Everything reported here, structures and outcomes alike, is computed: a shift in binding is a prediction, not a measurement.

Target, acyl carrier protein from Actinomycetes: MSDSLRAWLVDAVAGYLGLPPAQVGTDVALRSLGFDSVHAMGLCVDIEERWGILVDPTLAWDFPTIDTIVAHLGGQVGPTTRRPDGPGADPGPPGHRGPTAGRSSS

Starting binder, a nanobody numbered sequentially along the chain shown: QVQLVESGGGLVQPGGSLRLSCAASGFTFPIYSMGWYRQAPGKQRELVARFYRFGFTTYADSVKGRFTISGDNAKNTVYLQMNSLKPEDTAVYYCNAAQRASPGGYIREDYWGQGTQVTVSS

Modelled complex:
């Protein structure tokens, strides 16, 4: 879990900043690499998509390195909280054959 | 309890416009994001656009430049302005709201509207 999350974060941050993953140190402050608030908002969206959890954009300021983010989220998310799914997959409609009366979930 | 009330669907000609709206009620703490998904017959439901309460928006590549999502956090309402509509935009459009399943947790919980039909046909 934590190693998988760490590796994923390195790749994500490298993508946002246009850096090779090898240049993204996990003990380096993200702000020192040029990580900004727009990147932080995008990271929240990407974490939601990949890991099924909802985090705030302040995450990268409260936990300013990849290692500190992993320590924070790794303690909050176990291996059973989300299955890996394909891109664009939400925990979306459960295959309902139309909207269920009295609930908004379809 | 929790309700998502959708409006704005209908039949339009290619090149036309529609504006969808969705108002959420019955939530006991802030909604994290709201968005629109669509499902055409025989296809998987796909994200169209999503509005996050922190002001970020996302779009499917197929609608960028034609659709605009906007939201009003105070009213728990999201809007989708759909311009330059094409026959391939024909689908049932579903409103979605996501929140944390509990106040102290990070787990996502989704709520869905009943869907509204959008048909683009000459």
């Amino acid at each position: 879990m934590s190693d998988s999350l760490r590796a994923w974060l390195v790749d994500a941050v490298a993508g946002y900043l246009g850096l090779p993953p090898a240049q993204v140190g996990t003990d380096v402050a993200l702000r020192s690499l040029g990580f900004d608030s727009v990147h932080a908002m995008g990271l929240c969206v990407d974490i939601e998509e990949r890991w099924g959890i909802l985090v705030d954009p302040t995450l990268a300021w409260d936990f300013p390195t990849i290692d500190t983010i992993v320590a924070h989220l790794g303690g909050q998310v176990g291996p059973t909280t989300r299955r890996p799914d394909g891109p664009g997959a939400d925990p979306g409609p459960p295959g309902h054959r139309g909207p269920t009366a009295g609930r908004s979930s379809s | 309890q929790v309700q998502l009330v959708e409006s704005g669907g209908g039949l339009v000609q290619p090149g036309g416009s529609l504006r969808l709206s969705c108002a959420a009620s019955g939530f006991t703490f802030p909604i994290y994001s709201m968005g629109w998904y669509r499902q055409a017959p025989g296809k998987q439901r796909e994200l169209v656009a999503r509005f996050y309460r922190f002001g970020f928006t996302t779009y499917a590549d197929s609608v960028k430049g034609r659709f605009t999502i906007s939201g009003d956090n105070a009213k728990n309402t999201v809007y989708l302005q759909m311009n330059s509509l094409k026959p391939e935009d024909t689908a049932v459009y579903y409103c979605n709201a996501a929140q944390r399943a509990s106040p102290g947790g990070y787990i996502r919980e989704d709520y869905w509207g009943q869907g509204t039909q959008v048909t683009v046909s000459s």

## Round 1: F56Y/I107L

F56Y/I107L against the target: predicted favorable. The pair becomes the current lead. Binder residue 56 sits in CDR2, where Phe56 packs against target residues Met41, Gly42 and Val45. Tyr56 keeps all of that packing and adds a polar hydroxyl. In CDR3, Ile107 only grazes the target's Gly52 and Ile53, and Leu107 makes no lasting contact. The binder also shifts in its pose. These contacts don't explain the gain, and the two substitutions can't be separated.

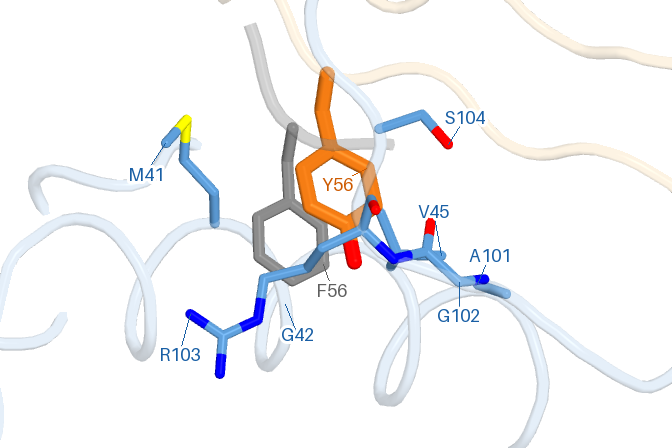
Close-up of F56Y, with the old side chain in gray, the new one in orange and the target's Met41, Gly42, Val45 and Ala101 to Ser104 in blue. In every panel, a dashed line is a polar contact in that particular model; the text follows the consensus of the predictions, so the two can differ.

## Round 2: A98R/G104S

With A98R/G104S in place, the binder appears, by prediction, to outbind the current lead, so both substitutions are carried forward. Both positions are in CDR3, and neither touches the target beforehand. Arg98 now forms a salt bridge with the target's Glu48, while Ser104 still makes no steady contact. The binder's Tyr52 loses its hydrogen bond to that same Glu48 as the pose shifts. A likely reason for the gain is the new pairing of opposite charges, though G104S is not ruled out as a contributor.

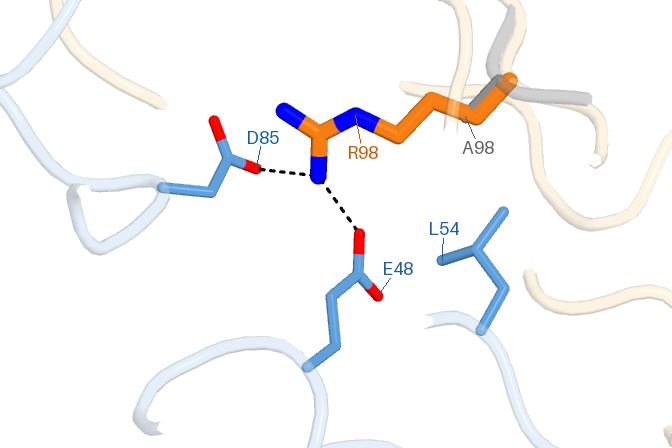
Close-up of A98R, the old binder laid onto the new pose, with the target's Glu48, Leu54 and Asp85.

## Round 3: F29S/Y56F/G105S

The interface with the target after F29S/Y56F/G105S is plausibly more stable, according to the prediction, and this version becomes the current lead. Y56F undoes the earlier change in CDR2: Phe56 packs on the target's Met41, Gly42 and Val45, just as Tyr56 did. Position 29 in CDR1 and position 105 in CDR3 touch nothing on the target before or after. The pose moves again, but the listed contacts give no clear reason for the improvement, and no single substitution can claim it.

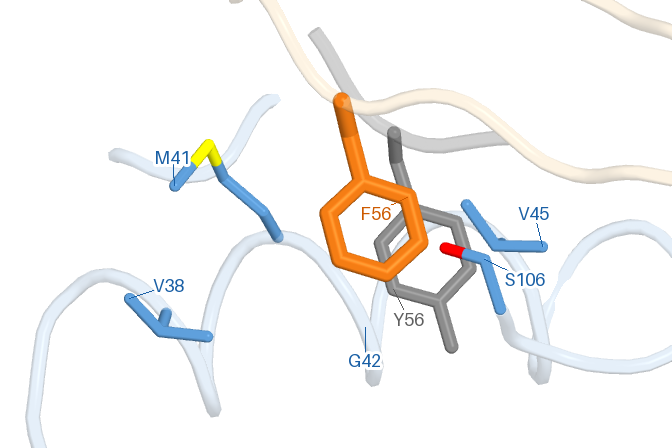
Close-up of Y56F, with the target's Val38, Met41, Gly42, Val45 and Ser106.

## Round 4: R100H/E109G

Binding with R100H/E109G is predicted to worsen by a large margin, and the current lead stands. In CDR3, Arg100 packs on the target's Leu54, hydrogen-bonds to that residue's backbone and forms a salt bridge with Asp56. His100 keeps the first two interactions and loses the salt bridge. Residue 109 has no steady contact either way. Histidine carries a full positive charge only part of the time, so it may be a weak partner for Asp56. E109G could still share the blame.

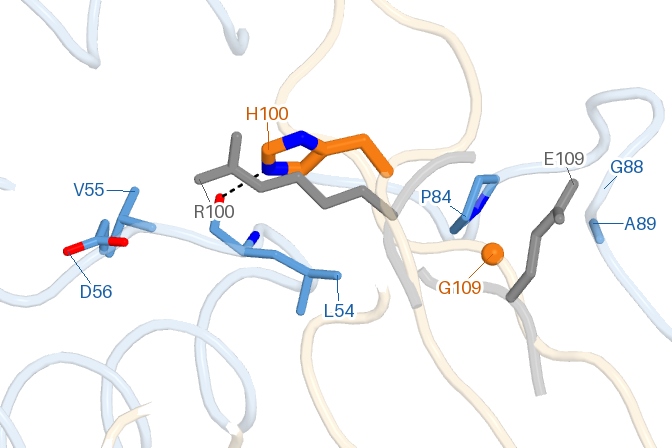
Close-up of R100H and E109G, with the target's Leu54, Val55, Asp56, Pro84, Gly88 and Ala89.

## Round 5: R53F/F56L/R98D

R53F/F56L/R98D against the target: predicted unfavorable. None of the three is kept. Residue 53 in CDR2 has no lasting contact as Arg or as Phe. Leu56 holds on to the target's Met41 but gives up Gly42 and Val45. In CDR3, Asp98 packs on Leu54, yet it replaces Arg98's salt bridge with a negative charge beside the negative Glu48. That repulsion probably hurts, although the smaller side chain at 56 may contribute too.

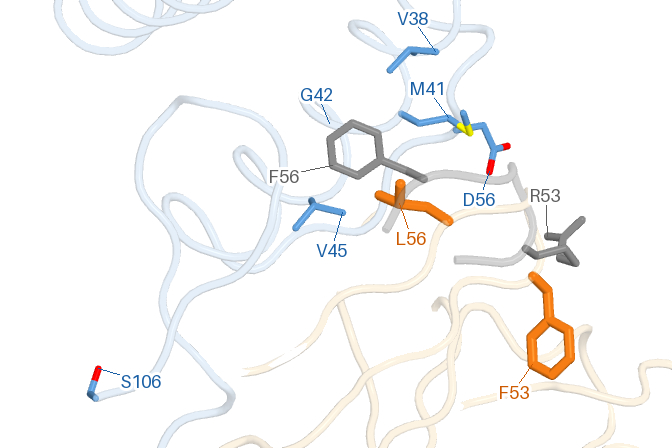
Close-up of F56L and R53F, with the target's Val38, Met41, Gly42, Val45, Asp56 and Ser106.

## Round 6: T57Q/Y106I

With T57Q/Y106I in place, the binder appears, by prediction, to fall far short of the current lead, which is retained. Tyr106 in CDR3 packs on the target's Ile53, Val55, His72, Leu73 and Gln76, and also hydrogen-bonds to His72. Ile106 keeps only the packing on Ile53 and Gln76, along with the backbone-to-backbone hydrogen bond with Leu54. Residue 57 in CDR2 touches nothing in either version. Isoleucine is smaller and has no polar group, which plausibly accounts for much of the loss.

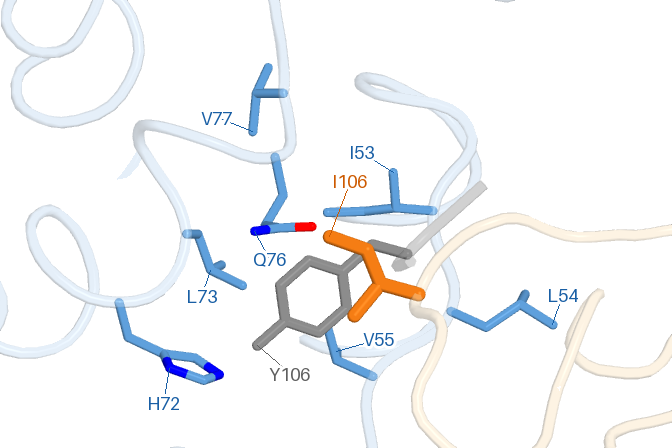
Close-up of Y106I, with the target's Ile53, Leu54, Val55, His72, Leu73, Gln76 and Val77.

## Round 7: Y32S/Y52H

The interface with the target after Y32S/Y52H is plausibly far less stable, as modelled, so the current lead remains. In CDR1, Tyr32 packs on the target's Leu54 and Val55 and hydrogen-bonds to the backbone of Val55. Ser32 merely brushes Leu54. In CDR2, His52 keeps Tyr52's packing on Val45 and adds packing and a hydrogen bond with Glu49. Elsewhere, the binder's Arg108 loses its salt bridge with Glu48. Serine is probably too small to fill tyrosine's place, but the two substitutions were made together.

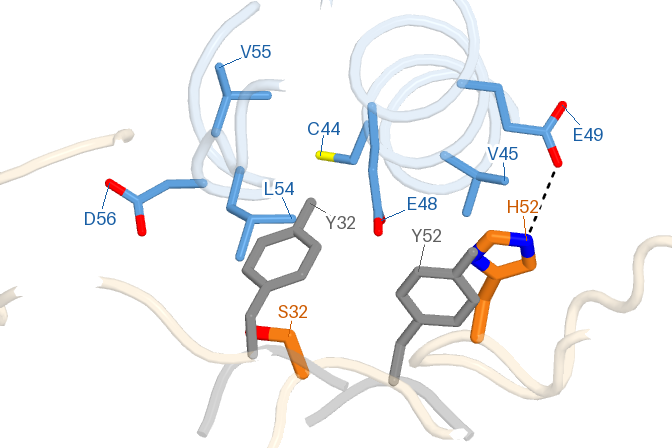
Close-up of Y32S and Y52H, with the target's Cys44, Val45, Glu48, Glu49, Leu54, Val55 and Asp56.

## Round 8: F54S/R98F

Binding with F54S/R98F is predicted to worsen greatly, and neither substitution is adopted. In the current lead, Phe54 in CDR2 packs on the target's Met41, Cys44 and Pro57, while Arg98 in CDR3 pairs with Glu48. For the variant, the model can't settle on a trustworthy placement, so its new contacts can't be read. From chemistry alone, a small polar serine is a poor stand-in for a large greasy ring, and phenylalanine can't form the salt bridge.

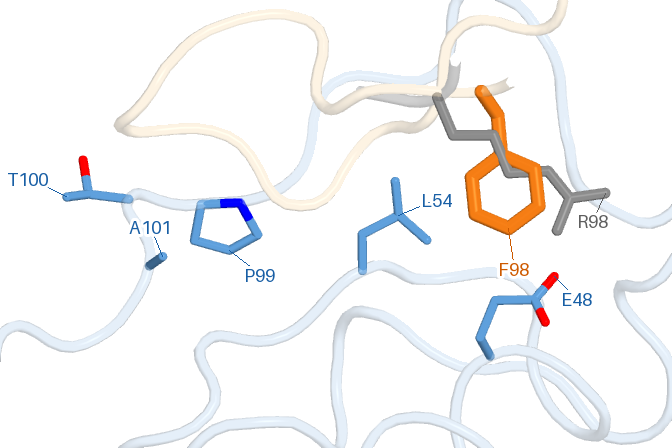
Close-up of R98F, with the target's Glu48, Leu54, Pro99, Thr100 and Ala101.

## Round 9: F54Y/T58Y

F54Y/T58Y against the target: predicted strongly unfavorable. The current lead is unchanged. Tyr54 still packs on the target's Pro57 but loses Met41 and Cys44. Thr58, also in CDR2, makes only slight contact with Val45, and Tyr58 makes none that lasts. The binder's Arg98 gains some packing on Glu48, evidently without rescuing the design. Tyrosine is close to phenylalanine in shape, so its added polar hydroxyl may be what suits this greasy spot badly.

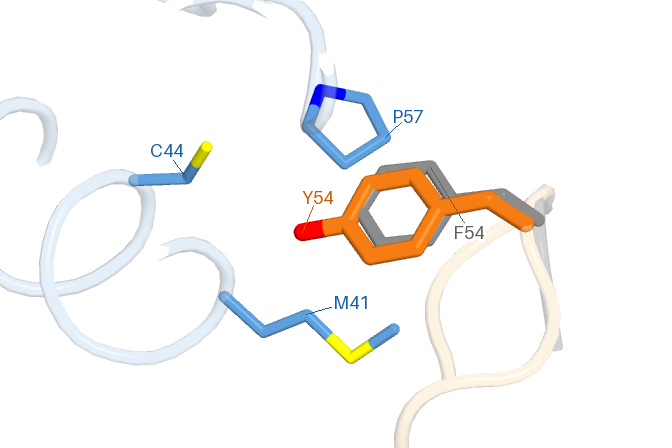
Close-up of F54Y, the old binder laid onto the new pose, with the target's Met41, Cys44 and Pro57.

## Round 10: Y59H/D110S

With Y59H/D110S in place, the binder appears, by prediction, to match the current lead, which is kept as it was. Residue 59 in CDR2 and residue 110 in CDR3 have no steady contact with the target in either version. The pose shifts, and the binder's Arg98 picks up packing on Glu48 and a salt bridge with the target's Asp90. Changes away from the contact surface might be expected to matter little, which fits the result.

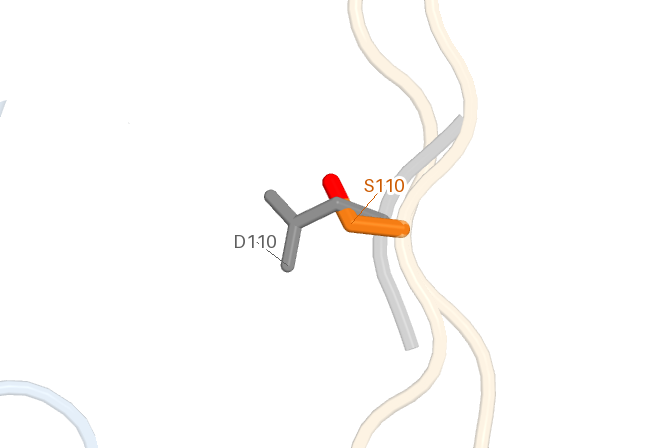
Close-up of D110S, the old binder laid onto the new pose, with no target residue close enough to be drawn.

## Round 11: Y32L/F54V/T57L

The interface with the target after Y32L/F54V/T57L is plausibly much less stable, by prediction, and nothing is carried forward. Leu32 still packs on the target's Leu54 but loses Val55 and the hydrogen bond to its backbone. Val54 has only faint contact with Met41 and Pro57. Residue 57 again touches nothing. Arg98 gains a salt bridge with Glu49, while Arg108 loses its own with Glu48. Both contacting positions trade an aromatic ring for a smaller side chain, a likely source of the loss.

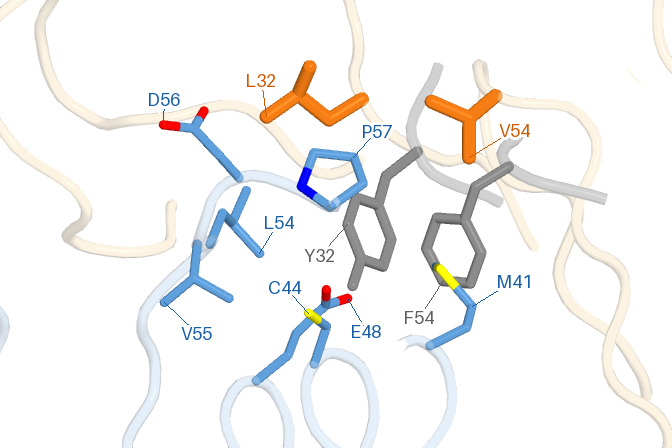
Close-up of Y32L and F54V, with the target's Met41, Cys44, Glu48, Leu54, Val55, Asp56 and Pro57.

## Round 12: Y52N/F54G

Binding with Y52N/F54G is predicted to worsen sharply, leaving the current lead in place. Asn52 still packs on the target's Val45, as Tyr52 does. Gly54, with no side chain beyond a hydrogen, barely reaches Met41 and loses Cys44 and Pro57. Arg98 gains a salt bridge with Glu49, and Arg108 swaps its salt bridge with Glu48 for a hydrogen bond to that residue's backbone. The missing ring at 54 is the more visible loss, though Y52N may add to it.

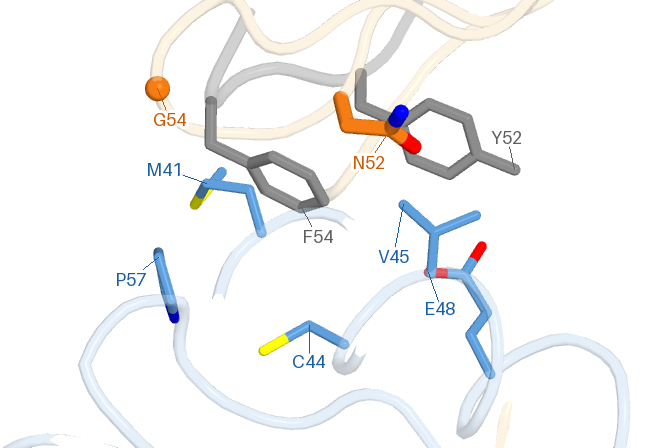
Close-up of F54G and Y52N, with the target's Met41, Cys44, Val45, Glu48 and Pro57.

## Round 13: F54Y/D110G

F54Y/D110G against the target: predicted strongly unfavorable. The current lead holds its place. Phe54 packs on the target's Met41, Cys44 and Pro57, and Asp110 has no steady contact. The variant's placement is too uncertain to say what Tyr54 or Gly110 touches. Tyrosine's extra polarity at 54 remains a reasonable suspect, but glycine at 110 could also loosen the CDR3 loop.

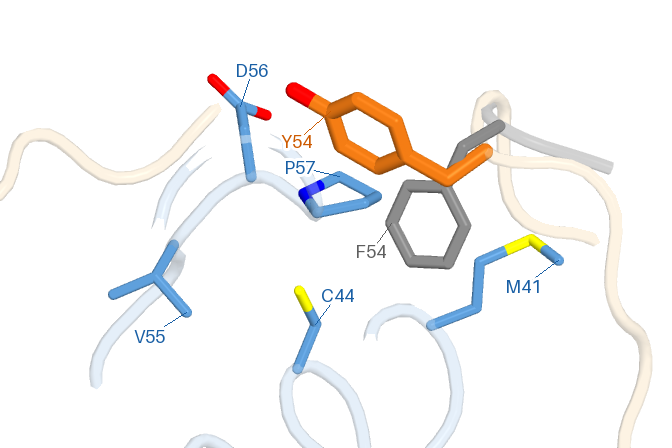
Close-up of F54Y, the variant laid onto the earlier design's pose, with the target's Met41, Cys44, Val55, Asp56 and Pro57.

## Round 14: R53H/Y59H

With R53H/Y59H in place, the binder appears, by prediction, to perform about as well as the current lead, which is not replaced. Arg53 has no lasting contact, whereas His53 hydrogen-bonds to the target's Asp56. Residue 59 stays out of contact. Arg98 also gains a salt bridge with the target's Asp85 as the pose shifts. The contacts don't show why these additions bring no predicted benefit.

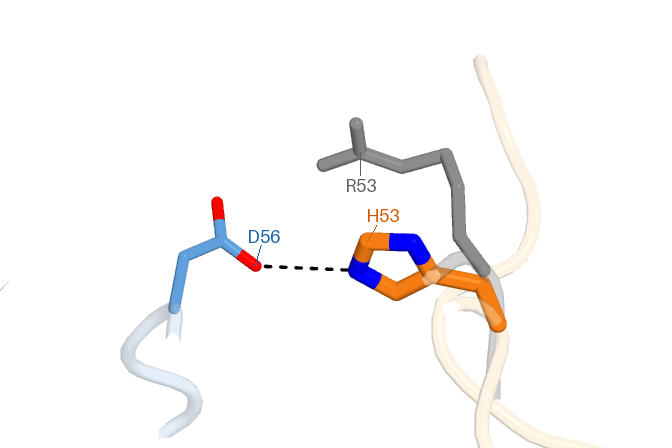
Close-up of R53H, with the target's Asp56.

## Round 15: L107I/R108I

The interface with the target after L107I/R108I is plausibly about as stable as before, by prediction, and the current lead stays. L107I restores the starting residue, which has no steady contact here. Arg108 packs on the target's Glu48 and Leu54 and forms a salt bridge with Glu48. Ile108 loses that charge pairing but packs on Gly52, Leu54 and Arg82, and its backbone hydrogen-bonds to Arg82. Tyr52 also regains a hydrogen bond to Glu48. The new contacts may offset the lost salt bridge.

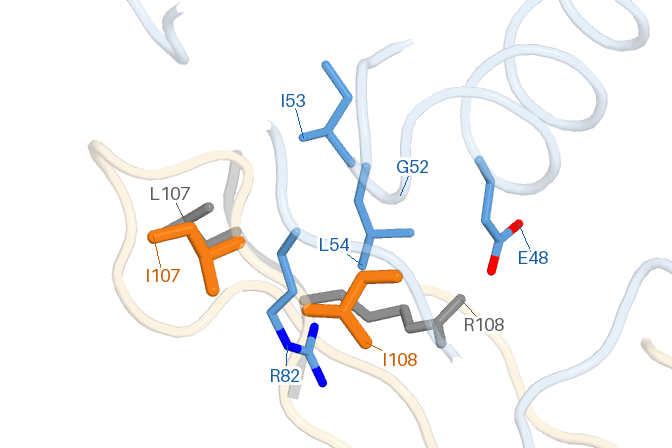
Close-up of R108I and L107I, the old binder laid onto the new pose, with the target's Glu48, Gly52, Ile53, Leu54 and Arg82.

## Round 16: Y52N/R98H

Binding with Y52N/R98H is predicted to worsen, and the current lead is retained. Asn52 hardly touches the target's Val45. His98 exchanges Arg98's salt bridge with Glu48 for a hydrogen bond, and packs on Glu48 and Leu54. The binder's Arg50 gains a salt bridge with Glu48 while Arg108 loses one, and Phe54 no longer packs on Cys44. A smaller side chain at 52 and a weaker positive charge at 98 could both contribute.

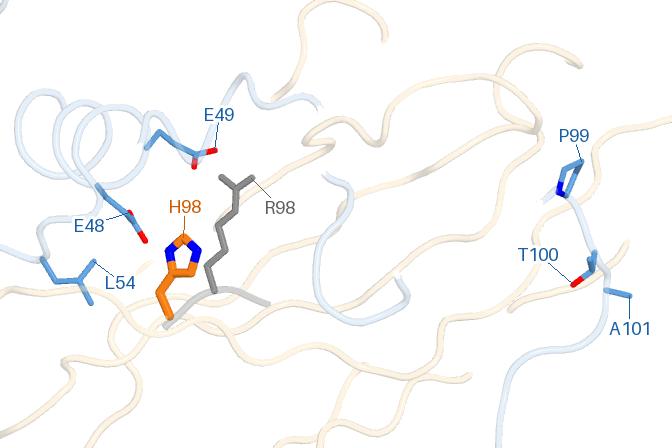
Close-up of R98H, with the target's Glu48, Glu49, Leu54, Pro99, Thr100 and Ala101.

## Round 17: Y52I/R53I/Y106W

Y52I/R53I/Y106W against the target: predicted strongly unfavorable. The current lead is not displaced. Tyr52 packs on the target's Val45, Arg53 has no lasting contact, and Tyr106 packs on several residues while hydrogen-bonding to His72. The model offers no reliable placement for the variant, so the fate of these contacts is unknown. Tryptophan is aromatic but bulkier than tyrosine, and may not fit the same space.

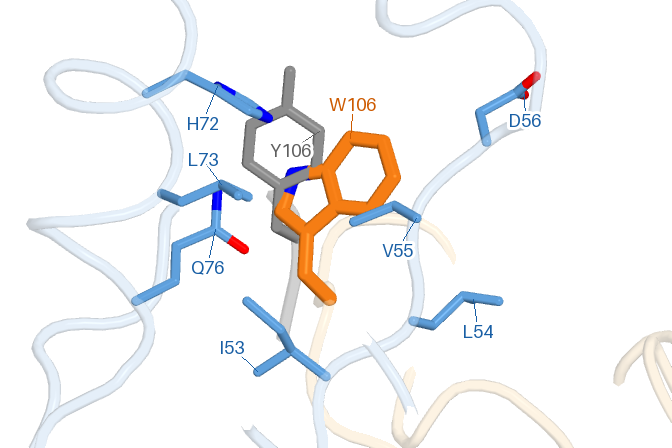
Close-up of Y106W, with the target's Ile53, Leu54, Val55, Asp56, His72, Leu73 and Gln76.

## The final design

The best design is the lead set in round 3. It differs from the start by F29S, A98R, G104S, G105S and I107L, with Phe restored at 56, and is predicted to bind far better than the start.

Final binder: QVQLVESGGGLVQPGGSLRLSCAASGFTSPIYSMGWYRQAPGKQRELVARFYRFGFTTYADSVKGRFTISGDNAKNTVYLQMNSLKPEDTAVYYCNARQRASPSSYLREDYWGQGTQVTVSS

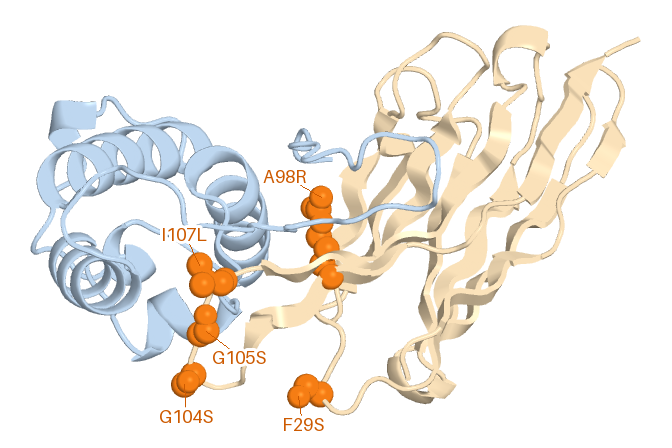
The whole final complex, with the target in pale blue, the binder in pale orange and the side chains that differ from the start as orange spheres.

## What this target wants from a binder

The predictions favor greasy, aromatic CDR2 side chains against the target's helical surface. Phe54 is the clearest case: Ser, Tyr, Val and Gly all accompany large predicted losses, though always alongside other substitutions. At 56, Phe and Tyr both appear in improving rounds, while Leu appears in a losing one. Tyr52 also looks worth keeping, but its replacements were never tested alone.

Tyrosine is favored at 32 and 106, where it combines packing with a hydrogen bond. Smaller replacements at either position, and Trp at 106, come with large predicted losses.

Around the target's acidic Glu48 and Asp56, the predictions favor arginine at 98 and 100. Avoid a negative charge at 98, and be wary of histidine at either position. Arg108 seems more replaceable, since Ile108 roughly holds its ground.

Positions 53, 59 and 110 tolerate some changes in these predictions, but new contacts there need not help. The gains that came with F29S, G104S, G105S and I107L remain unexplained by direct contacts, so they are best treated as part of the whole design rather than as rules.